Student: A methionine on a helix, flanked by a greasy patch and an acidic loop, marks this site on a DUF2442 domain-containing protein from Mycobacteriaceae.

The target is: MDLTGVRWEAVAEVSLRTTARGPVEEDVFFVFTYDDGTRIAIGLGDSDQLLPRLQALPGFDNEAFIRAMATSEEGSSVLWRR

The starting nanobody is: QVQLQESGGGLVQAGGSLRLSCAASGYTFRIIFTAWYRQAPGKEREFVAAIFKNGLLAYADSVKGRFTISRDNAKNTVYLQMNSLKPEDTAVYYCAALAIPGRRYDDYWGQGTQVTVSS

Backbone model:
């Protein structure tokens, strides 16, 4: 069940982007980079199915996700590469 | 709103075992993972272990094979079973929870429980 519009077979990399956008806006995004170099971003809060689906990818880096969520700084962390 | 309370710390000899508890109350349905961190005197707080809502587990390399994280959903409690304890495991242990929807700044933390491992 793909509720996000992600073309999973074409994804080359997933990263986590953290921002300091303030309390009412999403400040954590999954960034999907496709094989052709195009990118889409989906907020952590936009789908409660997205994280479990990502965790099913072989080699998805749960520790990197946990570490990124423990900081208040802006940044980007690679969570998965095909 | 989530409140966390750790318990189970204490003094134990090297090679011994302890089981820590992190009891959660409030809107616990919103928690996406619960994690244990520890902080030794003069050192930065470090990740120990985590359990995700879907049951996935993560461990720091330093504790793999010795520590086990688990959860009892009926009690809203996460446990850290610590076996083969070493003096290097001496620290204050904190549980923390990340809840959705939101921001990484909406972490919930307990007050910590002291673990002391004597040589």
């Amino acid at each position: 069940m793909d509720l996000t519009g992600v073309r999973w077979e074409a994804v080359a990399e997933v990263s986590l982007r953290t921002t300091a956008r303030g309390p009412v806006e999403e400040d954590v995004f999954f960034v999907f980079t496709y094989d052709d170099g195009t990118r889409i971003a989906i907020g952590l809060g936009d789908s409660d199915q997205l994280l479990p689906r990502l965790q099913a990818l072989p080699g998805f880096d749960n520790e990197a996700f946990i570490r990124a969520m423990a900081t208040s700084e802006e940044g980007s962390s690679v969570l998965w590469r095909r | 709103q989530v409140q966390l309370q750790e318990s189970g710390g204490g003094l134990v000899q090297a090679g011994g075992s302890l089981r820590l508890s992190c009891a959660a109350s409030g809107y616990t349905f919103r928690i996406i993972f619960t994690a244990w961190y520890r902080q030794a005197p003069g050192k930065e707080r470090e990740f120990v272990a985590a359990i995700f809502k879907n049951g996935l587990l993560a461990y720091a390399d330093s504790v793999k094979g010795r520590f086990t994280i688990s959860r009892d959903n009926a009690k809203n409690t996460v446990y850290l079973q610590m076996n083969s304890l070493k003096p290097e495991d001496t620290a204050v242990y904190y549980c923390a929870a990340l809840a959705i929807p939101g921001r990484r700044y909406d972490d919930y933390w307990g007050q910590g429980t002291q673990v002391t491992v004597s040589s």

Numbering runs sequentially along each chain, without an antibody scheme. How do they meet?

Tutor: The structures, and whether a mutation strengthens, weakens or preserves binding, are computed rather than measured. That methionine, target M69, touches binder F33, L98 and R104. The binder's CDR2 covers target L51, Q55, F65 and I66, while CDR3 reaches toward target D27.

Student: Binder R103, in CDR3, rests against target D27. If the starting design acquires R103G, which direction would binding move?

Tutor: Probably nowhere; the prediction stays flat, and the start remains the working design. G103 only grazes target G45. The pose shifts, and binder Y105 gains target V28, L44 and M69, perhaps offsetting contacts lost by binder R104.

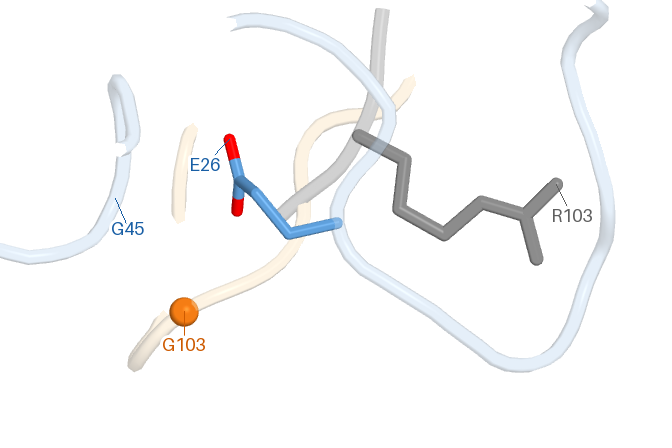
R103G near target E26 and G45, with the old binder laid onto the new pose, the old side chain gray, the new residue orange and target residues blue. Only one of the repeated predictions is pictured each time, with dashes for its possible hydrogen bonds; the text counts only contacts that most of the models share.

Student: Binder F52 in CDR2 contacts target L51, Q55, N62, F65 and I66. In CDR3, I100 meets target L44 and G102 skims target E26. Does F52W/I100L/G102D compromise recognition?

Tutor: Yes, severely in the prediction, so it is dropped. No reliable pose emerges. Tryptophan may be too bulky, or aspartate repelled by the acidic loop, but the effects cannot be separated.

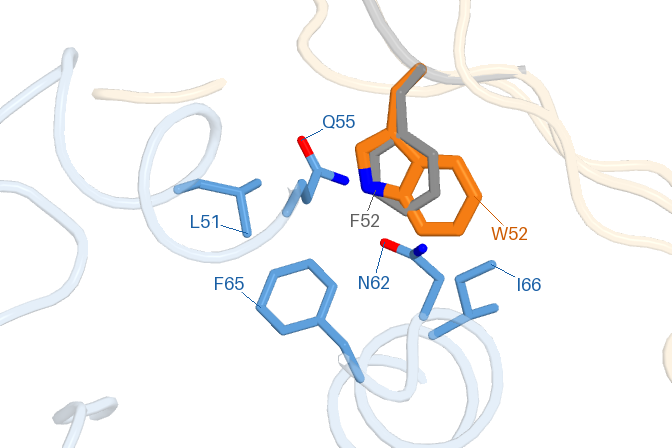
F52W laid onto the earlier pose, beside target L51, Q55, N62, F65 and I66.

Student: Binder L56 in CDR2 touches target Q55, while G102 and R103 border target E26 and D27. Would L56I/G102R/R103G hurt how the binder sticks?

Tutor: No real effect is predicted, and the working design stays. I56 keeps target Q55. In a shifted pose, R102 forms a salt bridge with target D27 and hydrogen bonds to the target backbone at T19, T71 and E73. It takes over contacts that binder R104 loses, suggesting one arginine simply replaces another.

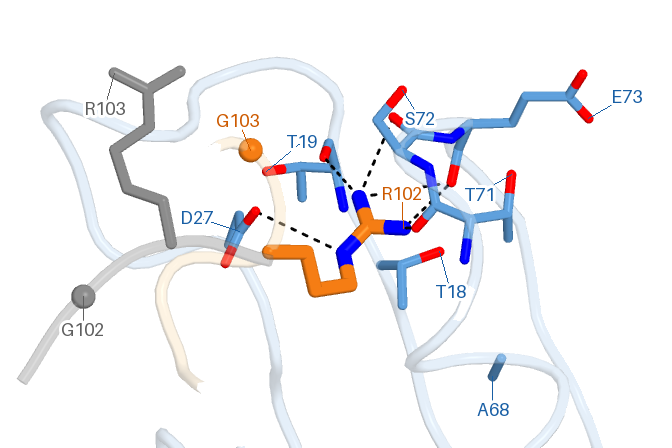
G102R/R103G near target T19, D27, T71 and E73, with the old binder laid onto the new pose.

Student: Binder N54 in CDR2 hydrogen-bonds to target Q55, and R103 touches target D27. Binder R104 lies against target T18, V28, M69 and S72 and bonds to nearby backbone. Is N54I/R103T/R104T affinity-enhancing, affinity-reducing or affinity-neutral?

Tutor: Strongly affinity-reducing, as modelled, and not kept. There is no dependable pose to inspect, though removing these hydrogen-bond donors and positive charges together plausibly loosens the polar side of the interface.

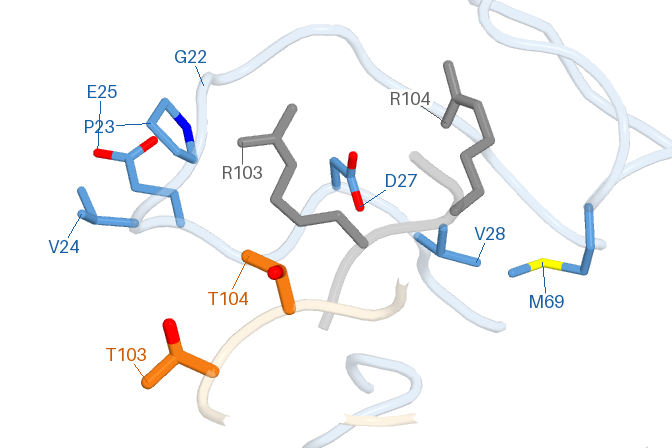
R103T/R104T laid onto the earlier pose, near target E25, D27, V28 and M69.

Student: Binder I32, in CDR1, just brushes target L51. With I32Y, which way would binding move?

Tutor: Downward, by the prediction, so I32 stays. The tyrosine reaches target L44 and L51, but binder Y105 loses its hold on target S72. The larger ring may gain local contact at the expense of CDR3's fit.

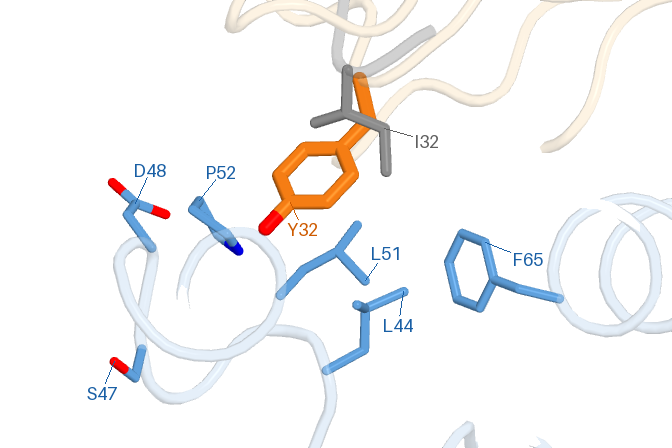
I32Y with target L44, L51 and their neighbours.

Student: Binder F33, also in CDR1, sits on target F65, I66 and M69. Does F33Y compromise recognition?

Tutor: No, predicted recognition improves, and F33Y enters the working design. Y33 keeps target F65 and I66 but leaves M69. The pose shifts: binder Y105 gains target V28 and M69, while binder R104 releases target T18, T19 and M69. These contacts alone do not explain the gain.

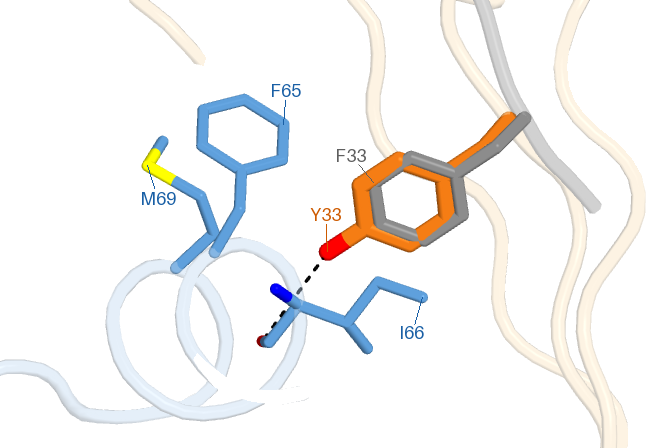
F33Y beside target F65, I66 and M69.

Student: Binder L98, in CDR3, leans on target M69. Would L98M hurt binding?

Tutor: No, the computed result is about the same, so L98 stays. M98 still meets target M69, and binder R103 gains a salt bridge with target E26. The two similarly sized hydrophobic side chains seem interchangeable here.

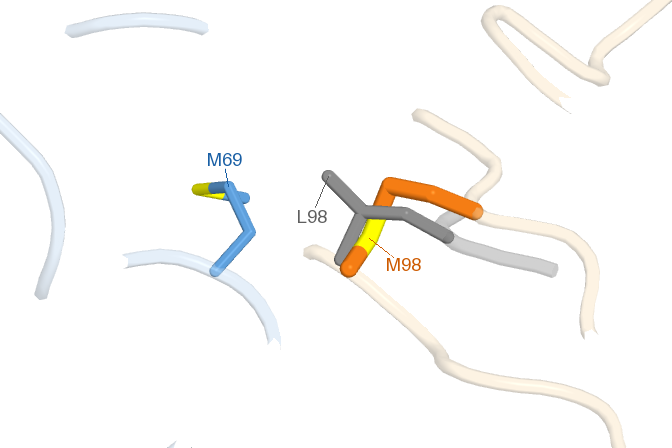
L98M beside target M69.

Student: Binder Y105, in CDR3, now touches target R21, V28 and M69. How would you categorise Y105R?

Tutor: Affinity-enhancing in the prediction, and it is carried forward. R105 lies along target T18, V28 and M69, forms a salt bridge with D27, and hydrogen-bonds to the target backbone at A68, M69 and T71. Arginine probably suits this spot because it can pair with an acid while donating to carbonyls exposed at a helix end.

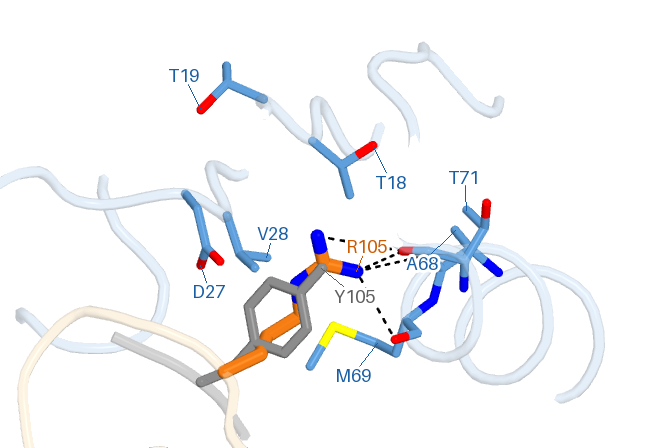
Y105R among target T18, D27, V28, A68, M69 and T71.

Student: Binder Y33 now covers target F65, I66 and M69, with L56 on target Q55 and L98 on target M69. If the working design acquires Y33R/L56I/L98V, where does binding go?

Tutor: Sharply downward, the prediction says, and the set is discarded. No trustworthy pose results. A charge against the hydrophobic patch is a likely culprit, although this step does not isolate it.

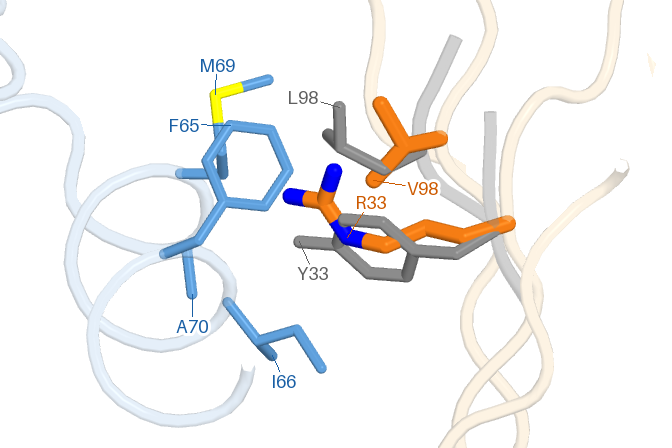
Y33R/L98V laid onto the earlier pose, by target F65, I66, M69 and A70.

Student: Binder N54 bonds to target Q55, G102 grazes target G45, and R105 links target D27 to the helix end. Does N54L/G102S/R105V compromise recognition?

Tutor: Yes, predicted recognition falls steeply, so none is kept. In a shifted pose, L54 meets target P52 and S102 brushes target D27. V105 contacts target M69, including through backbone, but cannot reproduce arginine's salt bridge. That loss may matter most, though the other mutations could contribute.

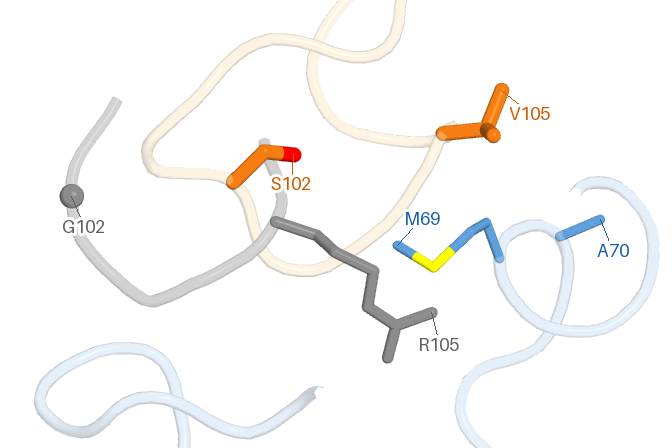
G102S/R105V with target M69 and A70, the old binder laid onto the new pose.

Student: Binder R104 now lies along target G22, P23, E25 and D27. Would R104H hurt how it sticks?

Tutor: No real effect is expected, and R104 stays. Histidine follows the target loop from G22 to E25, bonding to the backbone of G22 and P23. Apparently another polar side chain can serve here.

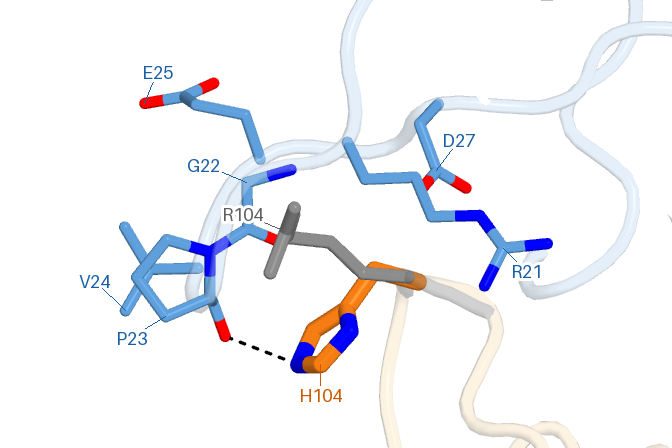
R104H along target R21 to E25 and D27.

Student: Binder R30, in CDR1, has no lasting contact with the target. Which category does R30S fall into?

Tutor: Affinity-neutral, as computed, and it is not adopted. Serine makes no steady contact either, which probably explains the indifference.

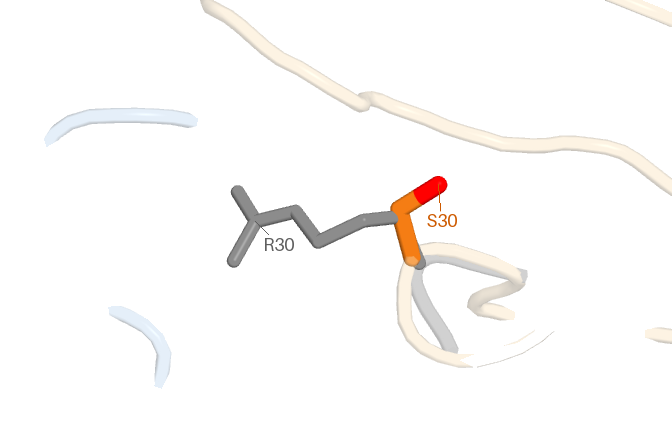
R30S, with no target residue close enough to draw.

Student: In CDR3, L98 touches target M69, I100 touches target L44, and D107 has no regular partner. Which direction would L98M/I100L/D107L move binding?

Tutor: Upward, the prediction says, and all three join the working design. M98 and L100 keep the same partners, L107 reaches target A70, and binder R104 gains a backbone bond to target P23. Extending the hydrophobic contact may help. L98M alone is neutral in the earlier step, but no single mutation can be credited.

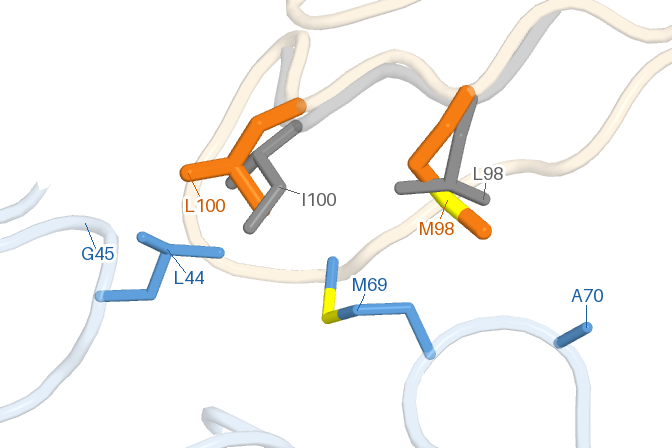
L98M/I100L with target L44, G45, M69 and A70.

Student: Binder Y33 covers target F65, I66 and M69 and now also bonds to the I66 backbone. Does reverting with Y33F compromise recognition?

Tutor: No, modelled recognition is unaffected, and Y33 stays. Phenylalanine covers the same residues without the hydrogen bond, and binder A50 gains target I66. The ring seems to be what counts now, so the hydroxyl's earlier benefit probably depends on context.

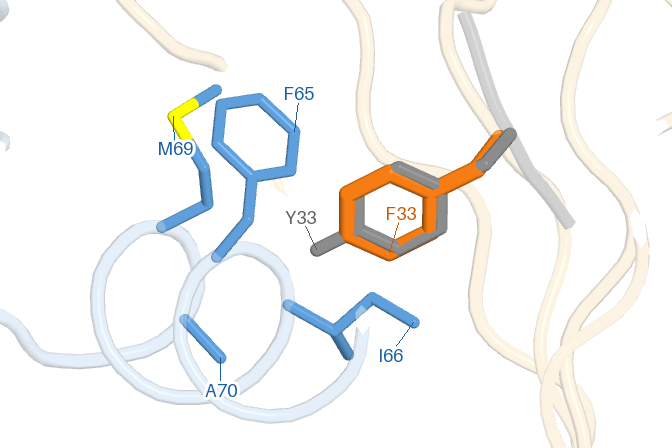
Y33F against target F65, I66, M69 and A70.

Student: Binder M98 rests on target M69. Would M98F hurt binding?

Tutor: Yes, it is predicted to hurt badly, so M98 stays. F98 touches target L44 and M69, but binder L100 loses target L44, and binder F52 loses target L51. Despite some new contacts elsewhere, the rigid ring probably crowds a space that fits leucine or methionine.

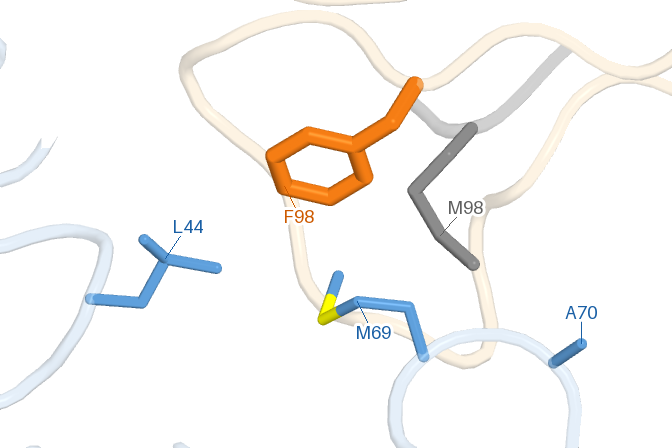
M98F with target L44, M69 and A70.

Student: Binder F52 contacts target L51, N62, F65 and I66; A58, in CDR2, skims target N62 and I66; and R105 holds target D27 and the helix end. How would you categorise F52Y/A58V/R105F?

Tutor: Heavily affinity-reducing in the prediction, and rejected. The pose shifts. Y52 bonds to target N62's backbone but leaves L51, and V58 meets target N62, E63 and I66. F105 touches only target V28 and M69. Losing arginine's polar network is again a plausible cause, though not an isolated one.

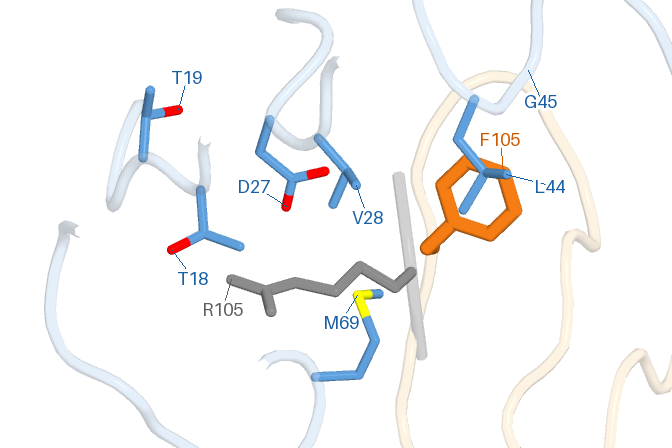
R105F near target T18, D27, V28 and M69.

Student: Binder R103 now forms salt bridges with target E26 and D46. If this working design acquires R103G, where would binding move?

Tutor: Probably nowhere; it is computed as flat, and R103 stays. G103 makes a backbone-to-backbone hydrogen bond with target D27. That may compensate, or the salt bridges may be worth little, as is common near solvent.

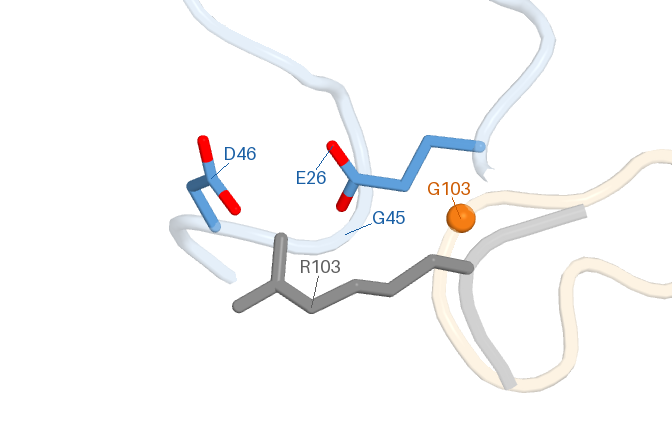
R103G with target E26, G45 and D46.

Student: Binder F52 sits in the patch around target F65, M98 meets target M69, and R104 bonds along the target loop and pairs with D27. Does F52Y/M98L/R104H compromise recognition?

Tutor: Yes, predicted recognition suffers greatly, and the working design is unchanged. No credible pose is available. Since leucine at 98 and histidine at 104 are tolerated in earlier steps, suspicion falls on F52Y, whose hydroxyl may fit poorly. The combination could also be responsible.

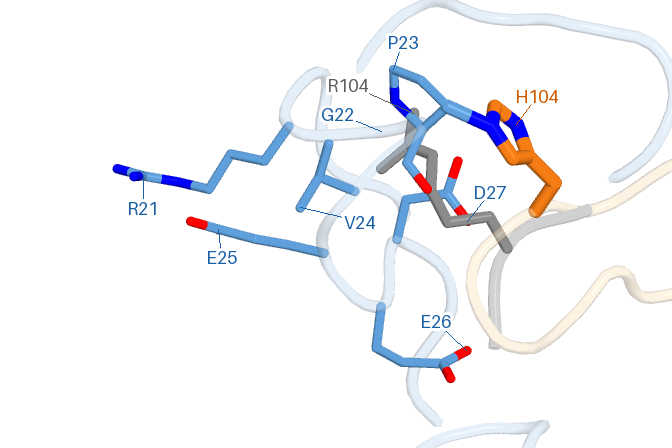
R104H laid onto the earlier pose, along target R21 to D27.

Student: Binder Y59, in CDR2, hardly reaches target E63. Would Y59L hurt how the binder sticks?

Tutor: No real effect is predicted, so Y59 stays. Leucine's contact with target E63 is equally faint, suggesting a peripheral position.

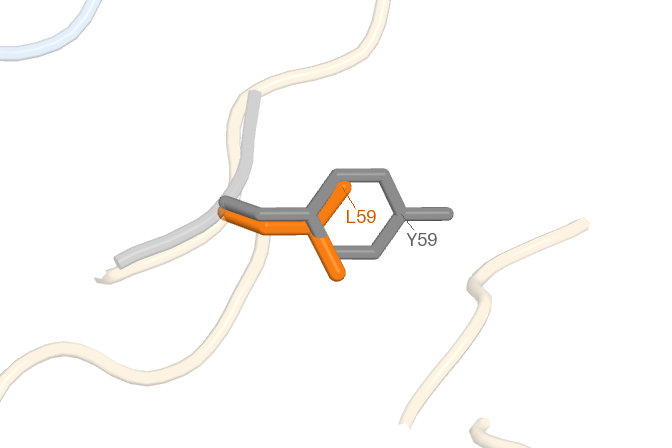
Y59L, with no target residue near enough to draw.

Student: Which design comes out best overall?

Tutor: The one carrying F33Y/L98M/I100L/Y105R/D107L. It is predicted to bind far better than the start, with a confidently modelled interface.

Its sequence is: QVQLQESGGGLVQAGGSLRLSCAASGYTFRIIYTAWYRQAPGKEREFVAAIFKNGLLAYADSVKGRFTISRDNAKNTVYLQMNSLKPEDTAVYYCAAMALPGRRRDLYWGQGTQVTVSS

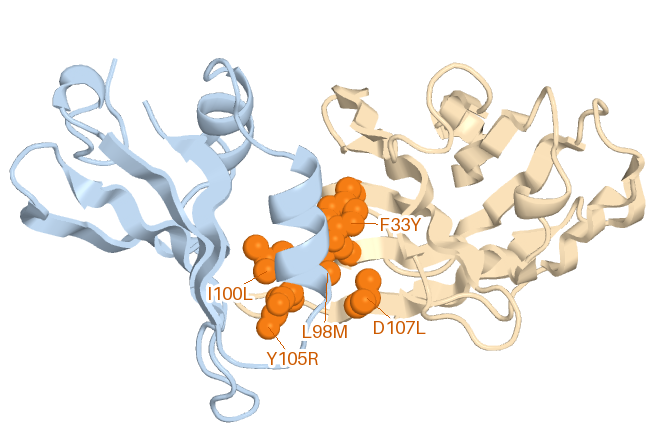
The final complex, with the target pale blue, the binder pale orange and side chains that differ from the start as orange spheres.

Student: So what does this target want from a binder?

Tutor: The predictions favor hydrophobic cover over target F65, I66 and M69, beside an arginine at binder position 105 that ties target D27 to the backbone around M69. On the binder, that cover comes from tyrosine or phenylalanine at 33, phenylalanine at 52, and leucine or methionine at 98, supported by framework F47, which is never varied. Binder L100 and L107 extend it to target L44 and A70, though their benefit appears only in combination. Binder N54 supplies a hydrogen bond to target Q55.

Binder positions 30, 59, 103 and 104 tolerate the single mutations tried, even where salt bridges disappear. The predictions disfavor aromatic bulk at 32 and 98. Less certainly, because the evidence comes from combined mutations, they also warn against enlarging F52, putting a charge at 33, making N54 hydrophobic or replacing R105.